# Tuning an antibody against a Salinisphaeraceae plasmid-related protein

The starting design is an antibody Fv set against a plasmid-related protein from Salinisphaeraceae, possibly one domain of it.

Target: MRTEEILVERYGAYLTLEQLADMLHREPQSLRTSLNQETNALAPLARLRRKIGRRMYFRAADVAAFMEGEHA

Starting design: VH: EVKLVESGGGLVQPGGSRKLSCAASGFTIEKEFIAWVRQAPGKGPEWVAFIFFIPFLTYYADTVTGRFTISRENAKNTLYLEMSSLRSEDTAMYYCARFGSINSSWRILDYWGQGTSVTVSS VL: DVVMTQTPLSLPVSLGDQASISCRSSQSLLTSNGYNRLHWYLQKPGQSPKLLIYKAKNRDSGVPDRFSGSGSGTDFTLKISRVEAEDLGVYFCSQDFDQSYTFGGGTKLEIK

This is the structural model for those sequences.
């Protein structure tokens, strides 16, 4: 099963900040802080975040590509 | 039925090397977060390393960084821990453990194997 | 590093007694989204640890309701309302707050 399929099965097509934090074993506010730091290893993923109003989302496809790309 | 069986332990001299194996059955190791946790005699457990369901994301405790390598072989459904530059402080029972899906969380160790003993002694 | 301190180290009881075990963390384990990242395990003699309580108060599947967890922030308690012989062993608390994983040193529950 591909990474995206595992993420979609678990969370759906989009992850909230809290769900991304769960997957990364991070405390949600600490993760939010890391996503706002340009020098953090998560910066490429932070640039792919989506906002609808005040809520932050991440596409499962983008999260999967980021994790696969970190391996490459 | 979920089963984790560790092997490869034994007696080793300081500075030596050892490779531990953890054979998984009842689930696909490729889809899970799996950890090595160790427990010195008479002490509480100590985190060692874990690997994401994506094999390139690995994390290590500071006490083992640079000396231990976690990896997996999906075709054999097996997790590995390669240990080098072993010290007396590494003497412990080594468990592999699965992060389970309790309430949709991948952060809680919900199943532990029986362990394999590593003794580092001159 | 988050230090987990358990008291008492040893807790002698008679069968049928209530038992209470304390776990204190060096920093708050309460996440910004309202969960305490504190878990309890039981290790029976000759066995590996088994999960009892997760996120401070939630019983794992199959755990009897005589086990209850409470507390928030830095102070946590595991209670056993009526100790049975199968409850004997060493209890560990653990935390996984933010990519940091530590266990307490353990509390041995044993017969007087």
């Amino acid at each position: 099963m591909r990474t995206e399929e595992i993420l979609v099965e678990r969370y759906g097509a989009y992850l909230t900040l809290e769900q991304l934090a769960d997957m990364l074993h991070r405390e949600p506010q600490s993760l939010r802080t890391s996503l706002n730091q340009e020098t953090n290893a998560l910066a490429p993923l932070a640039r792919l975040r989506r906002k609808i109003g005040r809520r932050m989302y991440f596409r499962a496809a983008d999260v999967a590509a980021f994790m696969e790309g970190e391996h490459a | 039925e979920v089963k984790l069986v560790e092997s490869g332990g034994g007696l080793v001299q300081p500075g030596g090397s050892r490779k531990l194996s953890c054979a998984a059955s009842g689930f696909t190791i490729e889809k899970e977060f799996i950890a090595w946790v160790r427990q010195a005699p008479g002490k509480g457990p100590e985190w060692v390393a874990f690997i994401f369901f994506i094999p390139f994301l690995t994390y290590y405790a500071d006490t083992v960084t640079g000396r231990f390598t976690i990896s997996r072989e999906n075709a054999k459904n097996t997790l590995y821990l390669e240990m080098s530059s072993l010290r007396s402080e590494d003497t412990a029972m080594y468990y592999c453990a699965r992060f389970g899906s309790i309430n949709s969380s991948w952060r809680i160790l919900d199943y532990w194997g029986q362990g394999t003993s590593v003794t580092v002694s001159s | 590093d988050v230090v987990m301190t358990q008291t008492p180290l040893s807790l002698p009881v008679s069968l049928g007694d209530q038992a209470s075990i304390s776990c204190r963390s060096s920093q708050s384990l309460l996440t910004s989204n309202g969960y305490n990242r504190l878990h309890w395990y039981l290790q029976k003699p000759g066995q590996s640890p088994k999960l009892l309580i997760y996120k401070a108060k939630n019983r794992d599947s199959g755990v009897p309701d005589r086990f209850s967890g409470s507390g928030s922030g830095t102070d946590f308690t595991l209670k056993i309302s009526r100790v049975e012989a199968e409850d004997l062993g060493v209890y560990f608390c653990s935390q996984d707050f933010d990519q940091s994983y530590t266990f307490g040193g353990g509390t041995k529950l044993e017969i007087k």

Numbering runs sequentially along each chain. All structures and binding effects here are computed, not measured.

CDR-H2 lies on a largely hydrophobic target patch that includes Ile6, Leu7, Leu24 and Met67. CDR-H3 and the light chain meet the target's His25–Glu27 loop. Each variant is compared with the template, the best design so far.

## The hydrophobic patch and neighbouring loop

Might heavy-chain F52M with light-chain D98L/Y101I bind more poorly?

Prediction: Yes, far more poorly, with no reliable pose. In the template, heavy-chain Phe52 touches target Leu24, light-chain Asp98 forms a salt bridge with target Arg26, and light-chain Tyr101 hydrogen-bonds to target His25. Leucine and isoleucine cannot supply those polar side-chain bonds, a plausible cause.

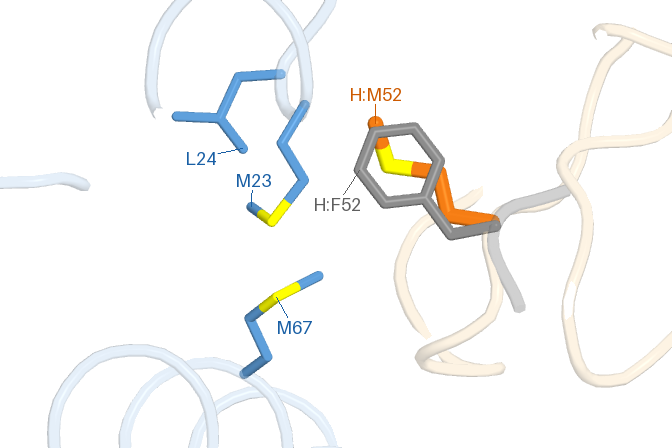
Heavy-chain F52M, overlaid on the template's pose, by target Met23, Leu24 and Met67 (old side chain gray, new orange, target blue). These views use one predicted model apiece and draw its polar contacts as dashes; only those that persist from model to model count as bonds in the text.

How would you summarise the effect of heavy-chain F56T/S104K with light-chain F97H?

Prediction: Greatly reduced binding, and an uncertain pose. Heavy-chain Phe56 covers target Met67, Glu68 and His71, which threonine may be too small to do. Heavy-chain Lys104 could bring positive charge near target Arg10, while light-chain Phe97 normally rests on target Glu27. Any of the three could be responsible.

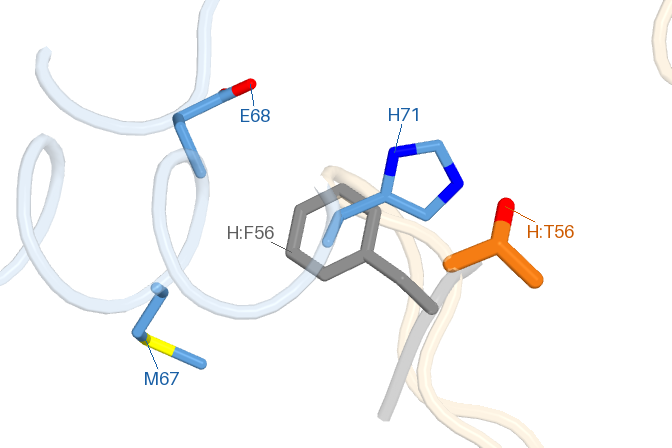
Heavy-chain F56T on the template's pose, with target Met67, Glu68 and His71.

Would you regret ordering heavy-chain F33L with light-chain N33H?

Prediction: Probably; binding gets worse, and no dependable pose emerges. Heavy-chain Phe33 lies against target Met23 and His25, so leucine may sacrifice useful ring packing. Light-chain Asn33 only grazes target Glu18 and Pro28.

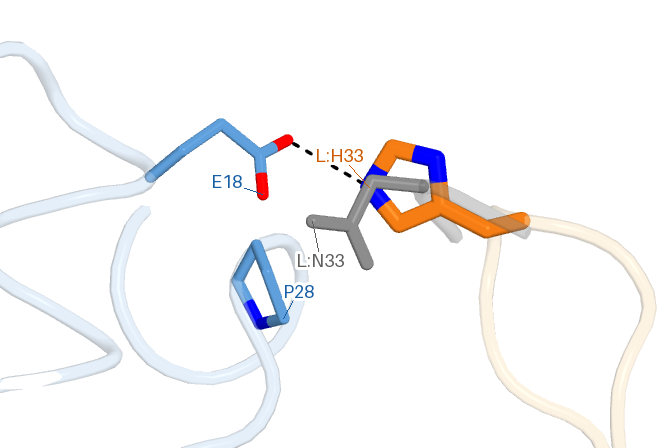
Light-chain N33H beside target Glu18 and Pro28.

Does heavy-chain L57N with light-chain N33R/Y101S hurt or help?

Prediction: It hurts badly, leaving the placement unresolved. Polar asparagine replaces the heavy-chain leucine touching target Met67, and serine is probably too short to reach target His25 as light-chain Tyr101 does. The arginine's share is unknown.

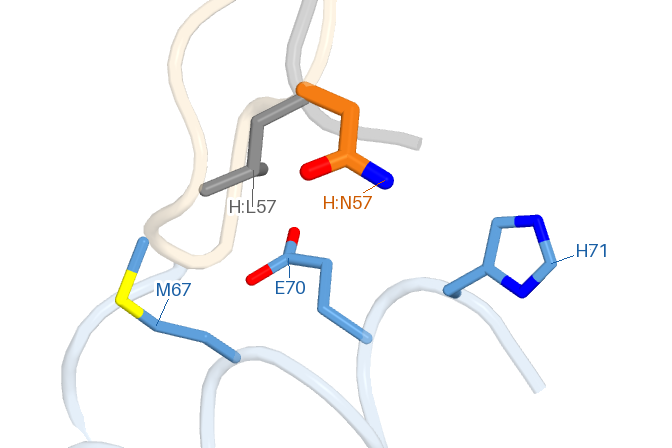
Heavy-chain L57N on the template's pose, near target Met67, Glu70 and His71.

## Around CDR-H3 and CDR-L1

Should we expect poorer binding from heavy-chain S101P with light-chain T31V?

Prediction: Yes, binding weakens. Light-chain Thr31 sits against target Glu27, whereas valine, lacking a hydroxyl, hardly reaches it. Neighbouring light-chain Ser32 loses a backbone hydrogen bond to that glutamate, and heavy-chain Pro101 has no lasting contact. New salt bridges elsewhere apparently fail to compensate.

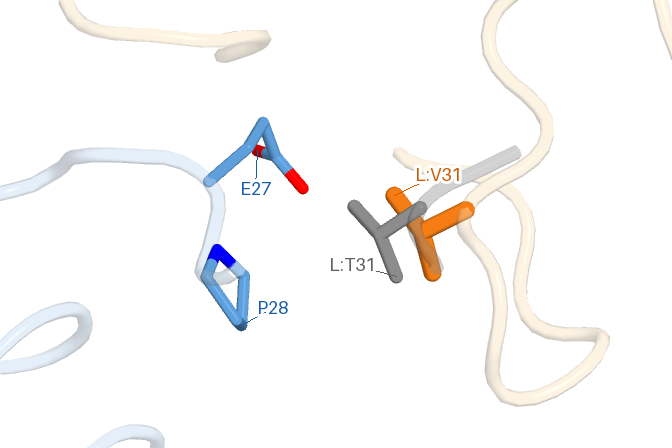
Light-chain T31V with target Glu27 and Pro28.

What is the binding consequence of heavy-chain R107S with light-chain Y101S?

Prediction: Reduced binding, without a trustworthy pose. Heavy-chain Arg107 lies along target Asp22 and His25 and hydrogen-bonds to the backbone of target Arg26. Shortening both it and light-chain Tyr101 likely leaves target His25 poorly enclosed.

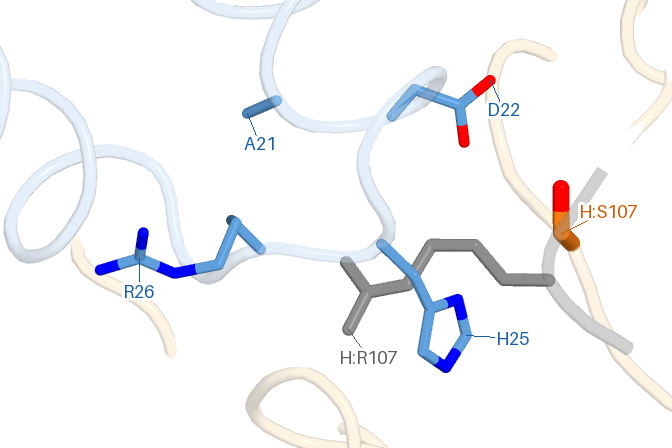
Heavy-chain R107S near target Ala21, Asp22, His25 and Arg26.

Is heavy-chain S101G with light-chain N33L an order you would regret?

Prediction: Probably; binding is much worse and the pose unclear. Heavy-chain Ser101 only brushes target Arg10, and light-chain Asn33 is similarly peripheral, so the contacts do not explain so large a drop.

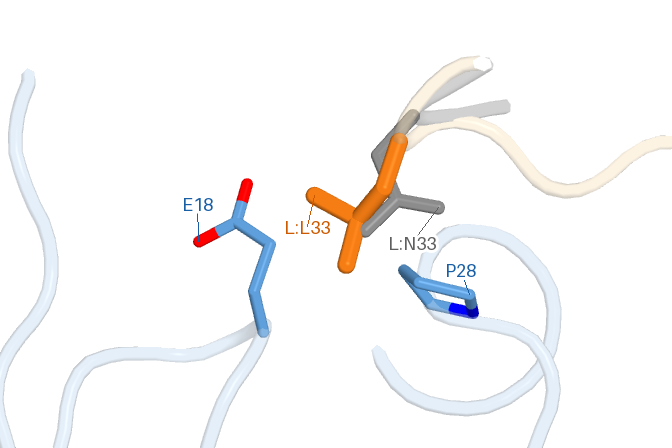
Light-chain N33L on the template's pose, beside target Glu18 and Pro28.

## Along target Met23 to Glu27

Does heavy-chain F52W with light-chain T31S help or hurt?

Prediction: It helps, and this variant becomes the template. The larger ring of heavy-chain Trp52 reaches target Met23 as well as Leu24, while light-chain Ser31 hydrogen-bonds to target Glu27. Heavy-chain Glu32 also gains a salt bridge to target Arg10, and light-chain Asn33 a hydrogen bond to target Glu18. Either mutation could carry the gain.

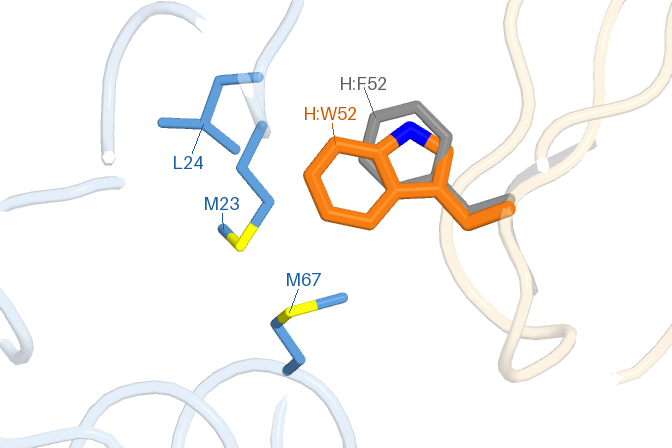
Heavy-chain F52W with target Met23, Leu24 and Met67.

Might heavy-chain R107I bind more poorly?

Prediction: Yes, poorer binding is expected. The arginine hydrogen-bonds to the backbone of target His25 and Arg26; isoleucine merely skims target Asp22. Heavy-chain Trp106 also loses its backbone bond to target His25. This lone mutation suggests that the site needs a long hydrogen-bond donor.

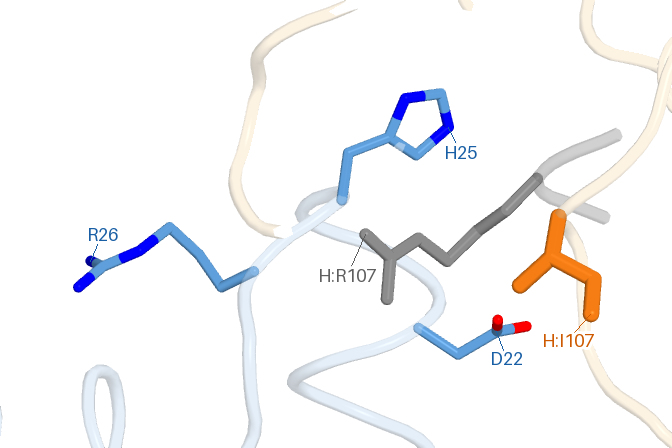
Heavy-chain R107I beside target Asp22, His25 and Arg26.

How would you sum up heavy-chain F50Q?

Prediction: Enhanced binding, so Gln50 joins the template. Phenylalanine simply rests against target His25, whereas glutamine's amide hydrogen-bonds to it. A polar partner may suit that histidine better here, even though heavy-chain Trp52 loses contact with target Leu24.

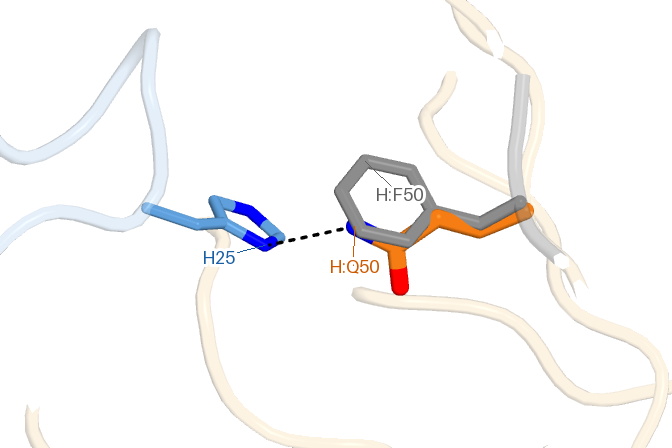
Heavy-chain F50Q with target His25.

## CDR-H2 and the target helices

Would you regret ordering heavy-chain I54F/L57V/S101K?

Prediction: No, binding improves, and all three mutations enter the template. Heavy-chain Ile54 by now scarcely touches target Thr3, but phenylalanine spans target Thr3, Leu7, Met23 and Met67. Heavy-chain Val57 keeps target Met67 and adds His71, while heavy-chain Lys101 makes no persistent contact. Fuller hydrophobic packing is the likely benefit, though no mutation is isolated. Heavy-chain Gln50 loses its hydrogen bond, so that bond appears dispensable.

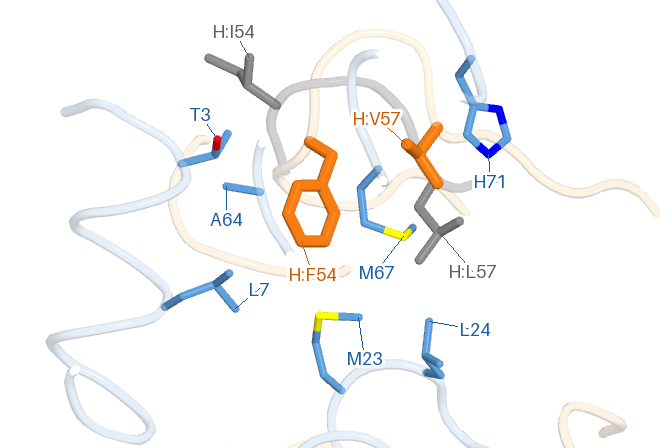
Heavy-chain I54F/L57V among target Thr3, Leu7, Met23, Leu24, Ala64, Met67 and His71.

Does heavy-chain F53I with light-chain F97L/Q99Y hurt or help?

Prediction: It hurts. Heavy-chain Ile53 keeps target Thr3, Ile6 and Leu7 but misses Arg10, whose positive charge can favor an aromatic ring. Light-chain Leu97 and Tyr99 preserve their backbone bonds, although the tyrosine gives up packing against target Arg26. Both lost arginine contacts may matter.

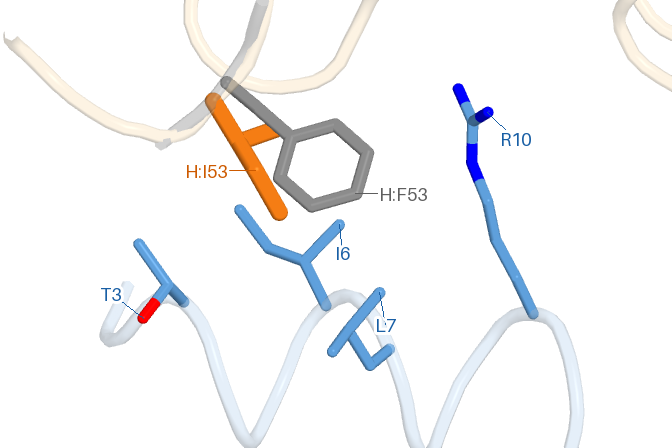
Heavy-chain F53I with target Thr3, Ile6, Leu7 and Arg10.

## CDR-H3 and CDR-L3

Might heavy-chain W106L with light-chain D98W weaken binding?

Prediction: Yes, severely, and no convincing pose remains. Heavy-chain Trp106 covers target Arg10 and Tyr11, a broad surface for leucine to match. Replacing light-chain Asp98 also removes the charge that pairs with target Arg26.

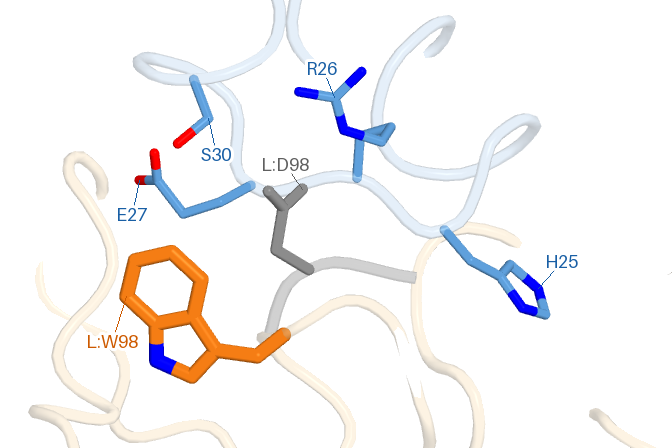
Light-chain D98W on the template's pose, near target His25, Arg26, Glu27 and Ser30.

What does heavy-chain E32R/F99Q/W106Y do to binding?

Prediction: It reduces binding sharply, leaving the pose in doubt. Heavy-chain Glu32 pairs with target Arg10, which arginine would probably repel. Heavy-chain Phe99 loses the ring that touches target His25, and heavy-chain Trp106 shrinks, so the blame cannot be assigned.

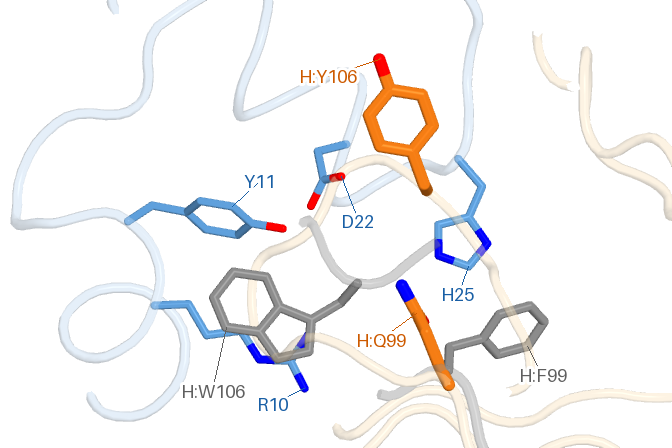
Heavy-chain F99Q/W106Y on the template's pose, with target Arg10, Tyr11, Asp22 and His25.

Is light-chain F97T an order you would regret?

Prediction: Probably; binding worsens. Light-chain Phe97 lies against target Glu27 and bonds with it backbone to backbone, while threonine makes only glancing contact. Light-chain Ser32 loses its hydrogen bonds to target Glu27 and Gln29, despite light-chain Arg37 gaining a salt bridge to that glutamate. The bulky side chain may help hold these loops together.

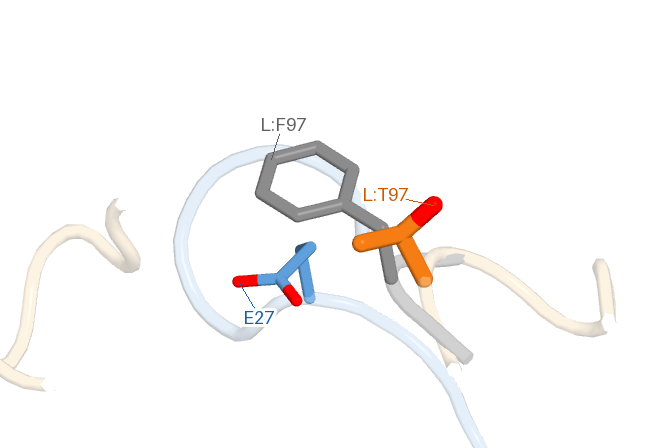
Light-chain F97T beside target Glu27.

## What the target wants

The best design carries heavy-chain F50Q/F52W/I54F/L57V/S101K and light-chain T31S. It is predicted to bind far better than the start, with a confidently modelled interface.

Final design: VH: EVKLVESGGGLVQPGGSRKLSCAASGFTIEKEFIAWVRQAPGKGPEWVAQIWFFPFVTYYADTVTGRFTISRENAKNTLYLEMSSLRSEDTAMYYCARFGKINSSWRILDYWGQGTSVTVSS VL: DVVMTQTPLSLPVSLGDQASISCRSSQSLLSSNGYNRLHWYLQKPGQSPKLLIYKAKNRDSGVPDRFSGSGSGTDFTLKISRVEAEDLGVYFCSQDFDQSYTFGGGTKLEIK

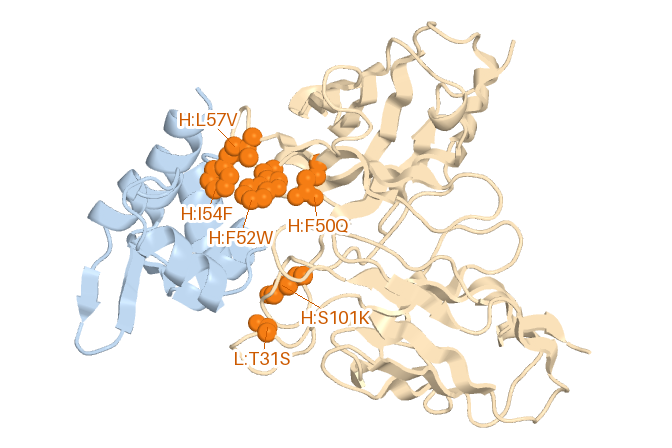
The final complex, target pale blue and binder pale orange, with changed side chains as orange spheres.

The predictions favor large aromatics at heavy-chain 52, 53 and 54 over the target's hydrophobic patch, with valine at 57 beside them. Target Arg10 is well served by heavy-chain Glu32 and the rings of Phe53 and Trp106.

Around target His25, they favor heavy-chain Gln50 and Arg107, supported by heavy-chain Phe33 and Phe99 and light-chain Tyr101. Target Arg26 pairs with acidic light-chain Asp98, and target Glu27 suits the small hydroxyls of light-chain Ser31 and Ser32 alongside bulky Phe97.

The clearest mutations to avoid, each tested alone, are heavy-chain R107I and light-chain F97T. With less certainty, since they come from combined mutations, the predictions also discourage shrinking the contacting aromatics named here or breaking the salt bridges to target Arg10 and Arg26.